The target was a thioredoxin-dependent peroxiredoxin from Glycomyces.

Target sequence: MDTGDTAPAFTLADETGTPRSLDELLESGPVVLFFYPQAMTPGCTAEACHFRDLAADFQAAGATPVGISTDTVDRQAAFAAKHSFGYPLLSDPEGKIAEAFDVRRKLGIVGTKRKTFVIGEGRTVLGAFKSELNMNAHADKALELLKSR

Starting minibinder sequence: GGEDFYDMSDEEYERSLERQMRILERIYRRYVRQGGSEEELEDLREQYLAVEFEYRAHVRENQ

Modelled complex:
Amino acid sequence: MDTGDTAPAFTLADETGTPRSLDELLESGPVVLFFYPQAMTPGCTAEACHFRDLAADFQAAGATPVGISTDTVDRQAAFAAKHSFGYPLLSDPEGKIAEAFDVRRKLGIVGTKRKTFVIGEGRTVLGAFKSELNMNAHADKALELLKSR
Amino acid sequence: GGEDFYDMSDEEYERSLERQMRILERIYRRYVRQGGSEEELEDLREQYLAVEFEYRAHVRENQ
Repeated sequence: MDTGDTAPAFTLADETGTPRSLDELLESGPVVLFFYPQAMTPGCTAEACHFRDLAADFQAAGATPVGISTDTVDRQAAFAAKHSFGYPLLSDPEGKIAEAFDVRRKLGIVGTKRKTFVIGEGRTVLGAFKSELNMNAHADKALELLKSR
Repeated sequence: GGEDFYDMSDEEYERSLERQMRILERIYRRYVRQGGSEEELEDLREQYLAVEFEYRAHVRENQ
């Protein structure tokens, strides 16, 4: 899944148990969909908190950050309650959406790659960024892309 | 139970990260012996470094 591709449609529960569809989320502008391996870990916390700390910048760009992992609704709820992210955390417990975005690992420890997609009108992927080690790069590169448009 | 499924102790989490690093090292060595592609080896190396980052961050937070 890369720039120029059409992202798959999906509906997943957010951290409140509310169903959220990608098409509905896109009605408010671009979606910055960031996949992370596991809620509550230091790396995922740093990444998700950085998205939160840039909330005003994302709002100015007309874009919505949306987190997604294989954690359950209850774990996403606990994660959100602890850090007050202010954006949806989607639960993909069977990893079907991660697989559809080609971010499931096939080599090494089974899990989800740390990858971020900026998705625009018609579910067009405007950019994709992978970094396992630079937790700030996902939000920073997404904003850089959004500002350059 | 459901009440405790988030309550892995800091020590249990730390040990799980150490185990993951050992597993990744073993897989990496296997792929080197089998002539794995540079892309495959780099992916495994990135995974190891990511787990090491989590391990070091976790140890730092609990000192």

All structures and binding effects described here, however plausible, were computed rather than measured.

The D4H+E54D variant was built from the starting design, the initial reference, and was predicted to be by far the stronger binder. In the binder's second helix, E54 had formed a hydrogen bond to the backbone of target G43 and a salt bridge with target R114. The shorter D54 kept the hydrogen bond, gave up the salt bridge and settled against target P42, which binder F53 now also reached. H4, in the binder's N-terminal loop, grazed target R75, whereas D4 had made no lasting contact. A closer fit around P42 may have helped, although neither replacement could be credited alone. The variant became the reference.

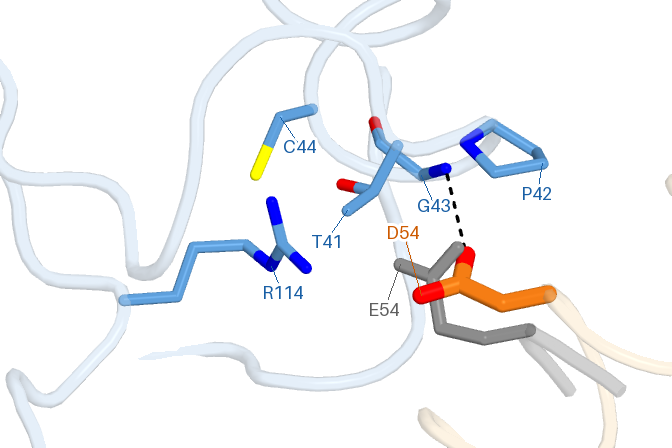
E54D beside target P42, G43 and R114, with the old side chain in gray, the new one in orange and target residues in blue. Throughout, dashed lines are the polar contacts of just the one model drawn; the description keeps to bonds found in a majority of the models.

Predicted binding strength for I27W+D54V was far lower than for the reference. I27, in the binder's first helix, had rested against target G108, while D54 had engaged target P42 and G43. The variant could not be placed reliably on the target, so its contacts were unknown. Tryptophan may have been too bulky, and a valine side chain cannot accept a hydrogen bond, but the two effects were not separated.

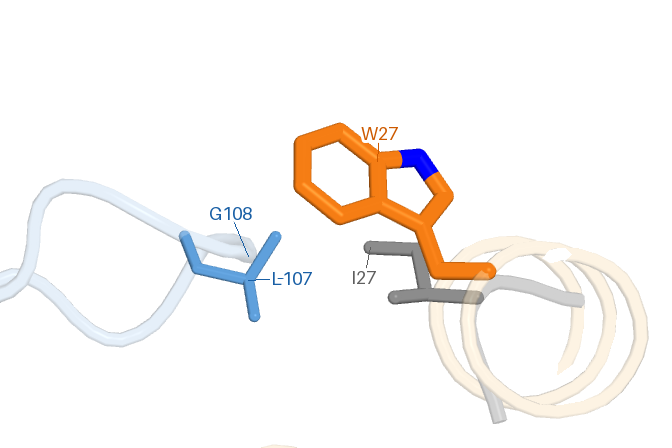
The site of I27W, with target L107 and G108.

Q47K+A57V likely made a poorer binder than the reference, according to the prediction. Q47, in the second helix, had hydrogen-bonded to the backbone of target L107 and I109. Lysine lost these bonds and put a positive charge beside target R105, and the first helix lost contacts with target G108 and I109. Binder V57 met target P42 much as alanine had. The lysine therefore seemed the more probable cause, though it was not tested alone.

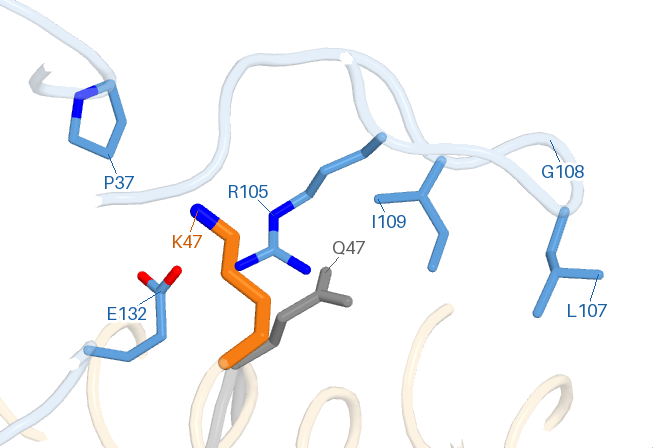
Q47K among target R105, L107, G108 and I109.

Judged against the reference, the modelled hold of E40W+A50R on the target was looser. Both positions lay in the second helix. W40 retained the glutamate's contact with target L107 and added target K106. Where the small A50 had only brushed target E132 and L133, arginine extended to target P37 and V110 and approached target R114. Repulsion between the arginines may have outweighed the added contact, and neither replacement was kept.

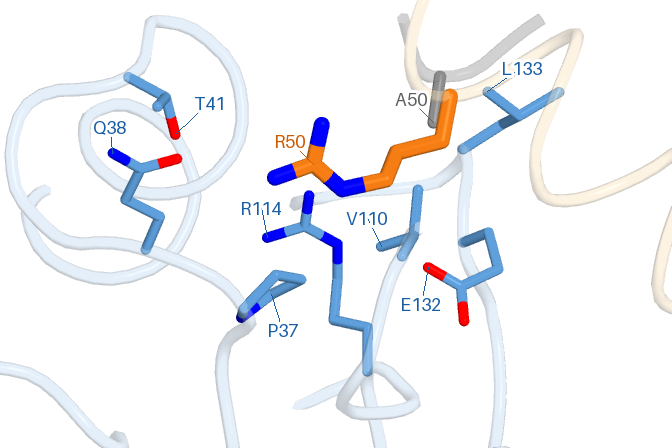
A50R with target P37, V110, R114, E132 and L133.

The D54G variant, built from the same reference, was computed to be a much weaker binder. Glycine lost the hydrogen bond to target G43 and kept only a faint contact with target P42. New contacts between binder Q47 and target V110 did not make up the difference. This step isolated position 54, and suggested that the aspartate anchored the helix to the target; the flexibility of glycine may also have unsettled the helix itself.

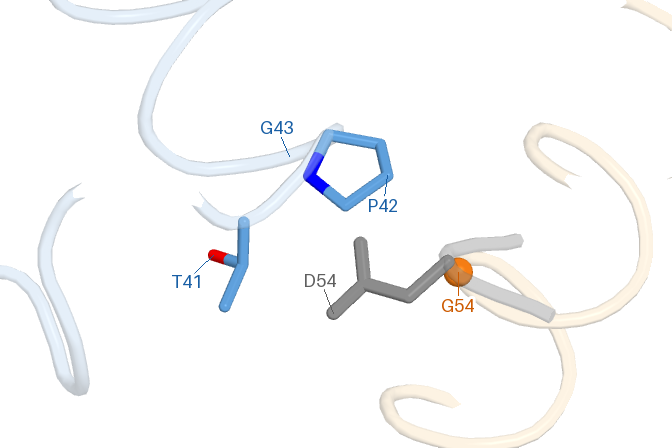
D54G opposite target T41, P42 and G43.

Binding strength for E40D+L44W was predicted to fall below that of the reference. Binder E40 and L44 had both leaned on target L107 from the second helix. The shorter D40 no longer made steady contact, while W44 stayed on L107. Elsewhere, binder L24 left target G108 and binder F53 left target P42. The larger ring may have shifted the binder, although the shortened acid could also have contributed.

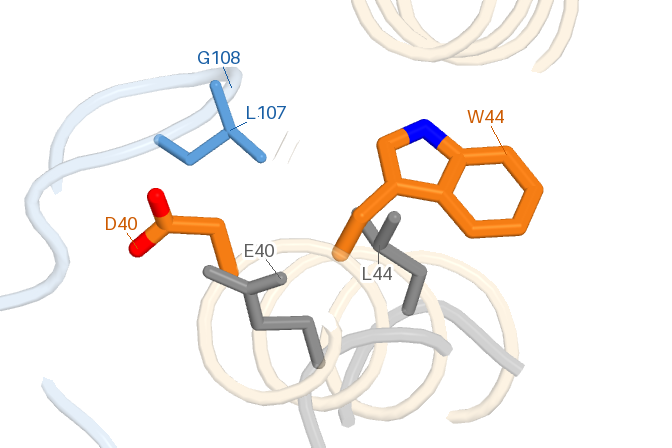
E40D+L44W near target L107 and G108.

D43L gave a binder expected to be on par with the reference. In the second helix, D43 had formed a salt bridge with target K130 while lying close to the like-charged target E132. Leucine exchanged both interactions for a nonpolar contact with target L107. The gains and losses appeared to cancel, and the aspartate was retained.

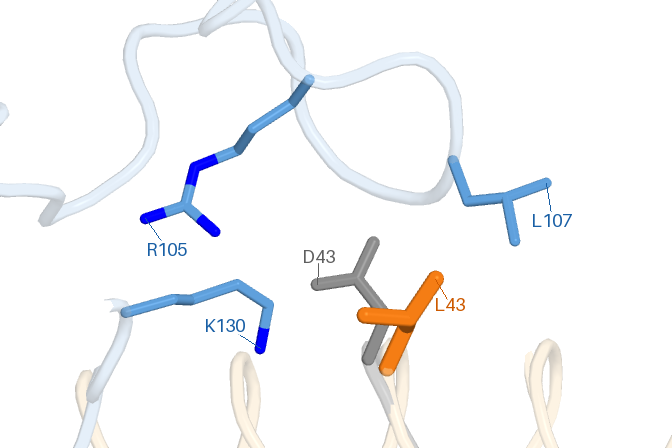
D43L with target R105, L107 and K130.

Compared with the reference, the predicted hold of F5P+Y6E was neither firmer nor looser. In the binder's loop, F5 had lain against target Q38 and M40, and Y6 against target M40 and R75. Their replacements only skimmed this surface, but binder E3 gained contacts with target M40 and T41 and a hydrogen bond to target T45. The loop seemed to have found an alternative arrangement of similar value, and the reference was unchanged.

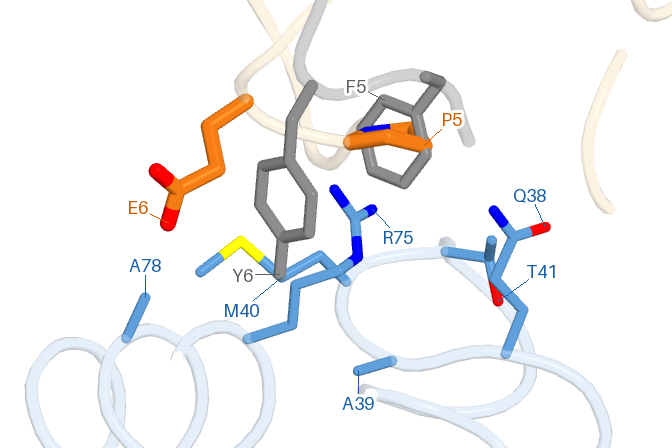
F5P+Y6E beside target Q38, M40, R75 and A78.

The Y6Q variant was built next and was predicted to be a stronger binder than the reference. Glutamine gave up the tyrosine's contacts with target M40 and R75 and made no stable ones of its own. Binder E3, however, came to lie against target M40, T41 and P42. The benefit was thus probably indirect, arising from a repositioned loop. A similar shift had brought no gain with F5P+Y6E, perhaps because that variant also lacked F5. Y6Q was carried forward into the new reference.

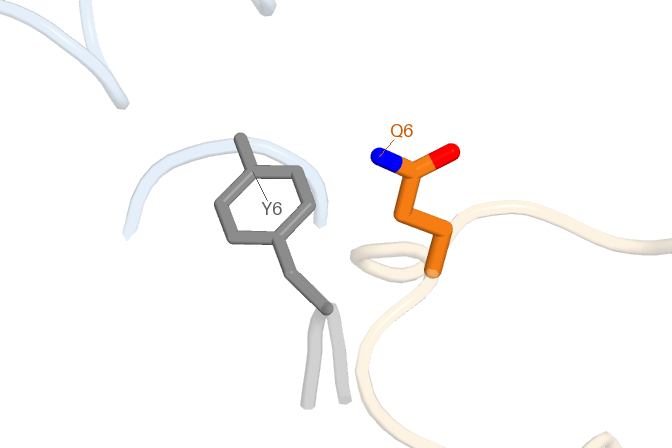
Y6Q, with the old binder laid onto the new pose and no target residue near enough to be drawn.

Computed binding strength for E3P+F5P was level with the reference. Besides lying along target M40 to P42, binder E3 had made hydrogen bonds to target T45 and H83 and a salt bridge with target K82. P3 offered instead a backbone hydrogen bond to target Q38. F5 had covered target A39, M40 and R75, whereas P5 met M40 and T41. Binder H4 gained contacts with target Q38 and R75 and a hydrogen bond to target D71, which may have offset the losses. The prolines were not adopted.

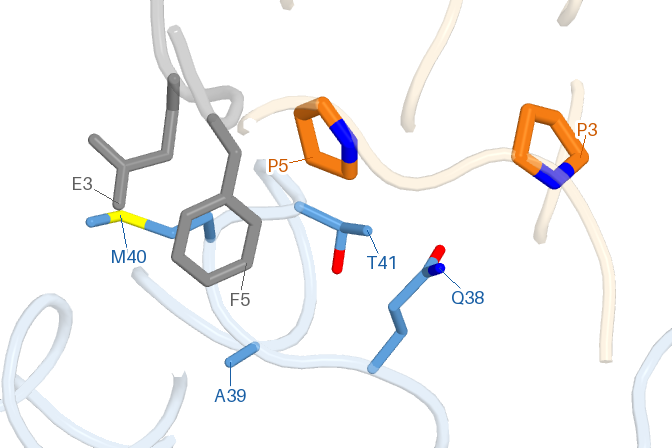
E3P+F5P with target Q38, A39, M40 and T41, the old binder laid onto the new pose.

F5L+D7N, in the same loop, gave what was predicted to be a poorer binder than the reference. Leucine made only glancing contact where phenylalanine had sat against target A39, M40 and R75, and the neutral N7 lost the aspartate's salt bridge with R75. Binder E3 also came away from target M40, T41 and P42. Together the replacements appeared to loosen the loop, though their separate shares were unknown.

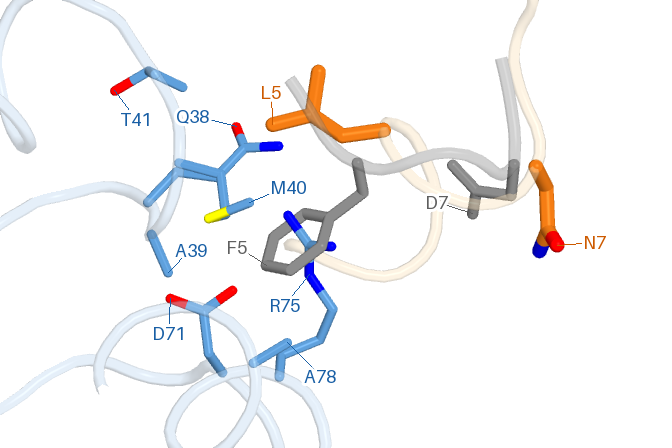
F5L+D7N near target Q38, A39, M40 and R75.

Judged against the reference, L49A+F53W had a firmer modelled hold on the target. In the second helix, W53 preserved the phenylalanine's contacts with target P42, G43 and M135 and extended to target L133, which the smaller A49 still touched. Binder Y13 also reached target P42, binder E46 formed a salt bridge with target R105, and binder Q47 met target G108, although binder Y31 left target L107. The broader ring plausibly covered this largely nonpolar patch better, with alanine perhaps making room for it. Both replacements entered the reference.

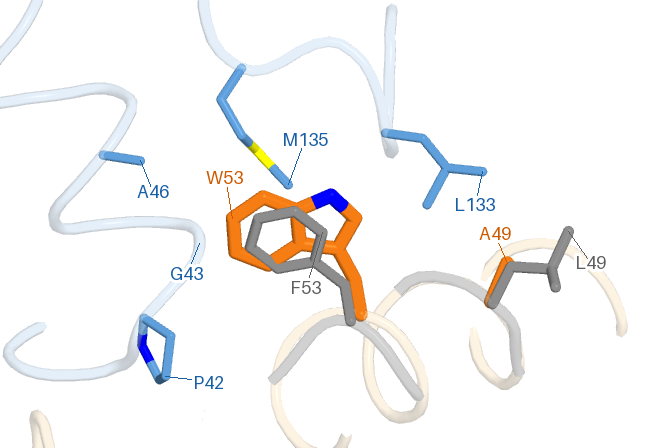
L49A+F53W facing target P42, G43, L133 and M135.

The D7A+A50E variant, built from this new reference, was predicted to be the weaker binder. A7 lost the salt bridge with target R75, and binder E3 again withdrew from target M40, T41 and P42, as in the earlier variant lacking D7. E50, replacing an alanine that had scarcely reached the target, paired with target R114 but lay near the like-charged target E132. Either the loosened loop or a charge placed between opposing charges could have explained the decline.

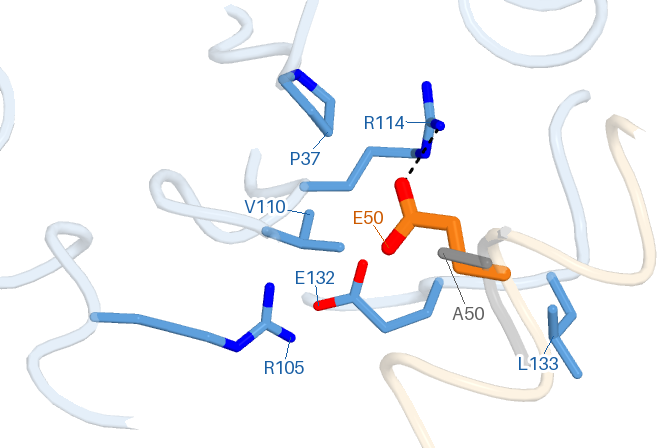
A50E among target V110, R114, E132 and L133.

Binding strength for A50L+D54E seemed, in the prediction, level with the reference. L50 made fuller contact with target L133 than alanine had, while binder A49 lost its own contact there. E54 retained the aspartate's contact with target P42 and its hydrogen bond to target G43. Glutamate was therefore tolerated in this setting, but the step could not distinguish two neutral replacements from a gain cancelled by a loss. Neither was kept.

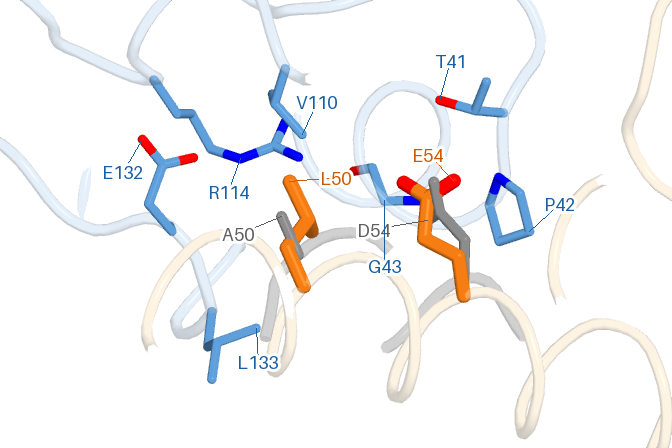
A50L+D54E with target P42, G43, R114 and L133.

D54S was expected to make a poorer binder than the reference. Serine remained against target P42 but did not form the hydrogen bond to the backbone of target G43, and binder E46 lost its salt bridge with target R105. As with glycine, the result suggested that the hydrogen bond mattered, and that a short hydroxyl side chain could not stand in for the carboxylate.

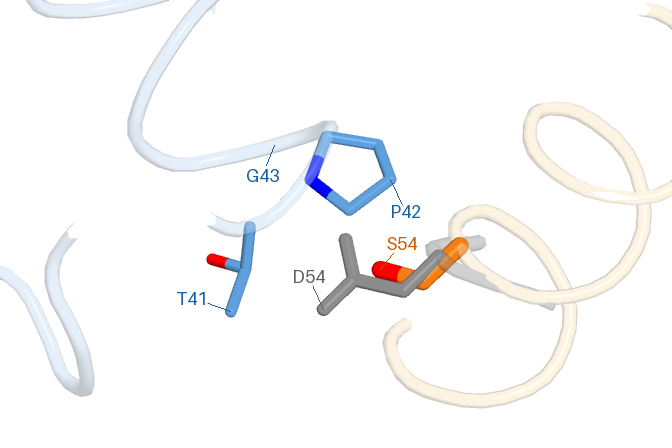
D54S opposite target T41, P42 and G43.

Relative to the reference, the predicted hold of D54Y was far looser. No trustworthy bound arrangement emerged, so there were no new contacts to set against those of the aspartate with target P42 and G43. A large aromatic ring was presumably hard to accommodate so near the target's backbone.

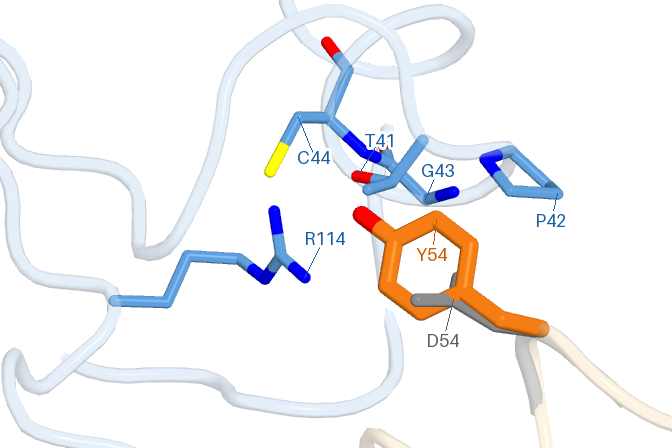
D54Y laid onto the earlier design's pose, with target T41, P42, G43, C44 and R114.

The A50I variant was built from the same reference and was computed to be the stronger binder. Alanine had only brushed target E132 and L133, whereas isoleucine sat against target V110 and E132; binder Y31 also regained target L107. Isoleucine probably filled spare room without introducing the charge that arginine or glutamate had brought. Leucine had shown no such gain, but it had contacted L133 instead and had been accompanied by D54E. A50I was retained.

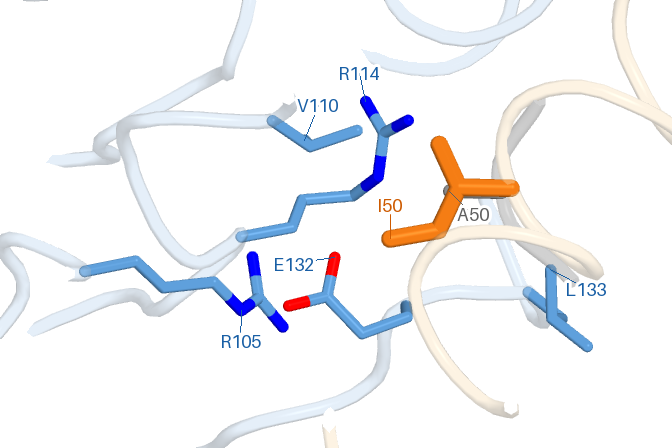
A50I among target V110, R114, E132 and L133.

The best design overall thus carried D4H+Y6Q+L49A+A50I+F53W+E54D. It was predicted to bind far better than the starting design, and its interface was modelled with confidence.

Final sequence: GGEHFQDMSDEEYERSLERQMRILERIYRRYVRQGGSEEELEDLREQYAIVEWDYRAHVRENQ

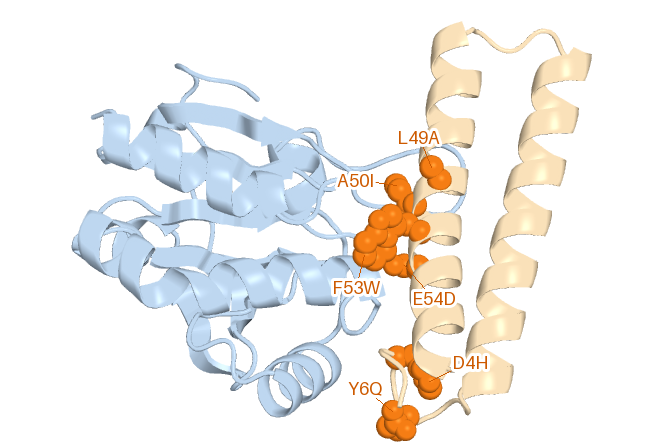
The whole final complex, with the target in pale blue, the binder in pale orange and the side chains that differ from the start as orange spheres.

Taken together, the predictions favored a binder whose second helix carried most of the interface. The clearest preference was at binder position 54, for a carboxylate able to accept a hydrogen bond from the backbone of target G43 while resting on target P42. Aspartate served, and glutamate was tolerated alongside L50; glycine, serine and tyrosine were each disfavored, as was a pair that included valine. Nearby, the predictions favored isoleucine at position 50, against target V110 and E132, and tryptophan at 53 combined with alanine at 49, spanning target P42, L133 and M135. Variants with either charge at position 50 fared worse, although each carried a second replacement.

Along the target loop from R105 to V110, the favored design kept binder Q47 for its hydrogen bonds to the backbone, and binder Y31, E40 and L44 around target L107. Paired replacements argued, less directly, against lysine at 47 and tryptophan at 27, 40 or 44. The binder's N-terminal loop accepted several arrangements, but did well with glutamine in place of tyrosine at 6, E3 against target M40 to P42, F5 on target M40 and D7 paired with target R75. Both variants that removed this salt bridge were predicted to bind more weakly, so the predictions favored keeping an acid at position 7.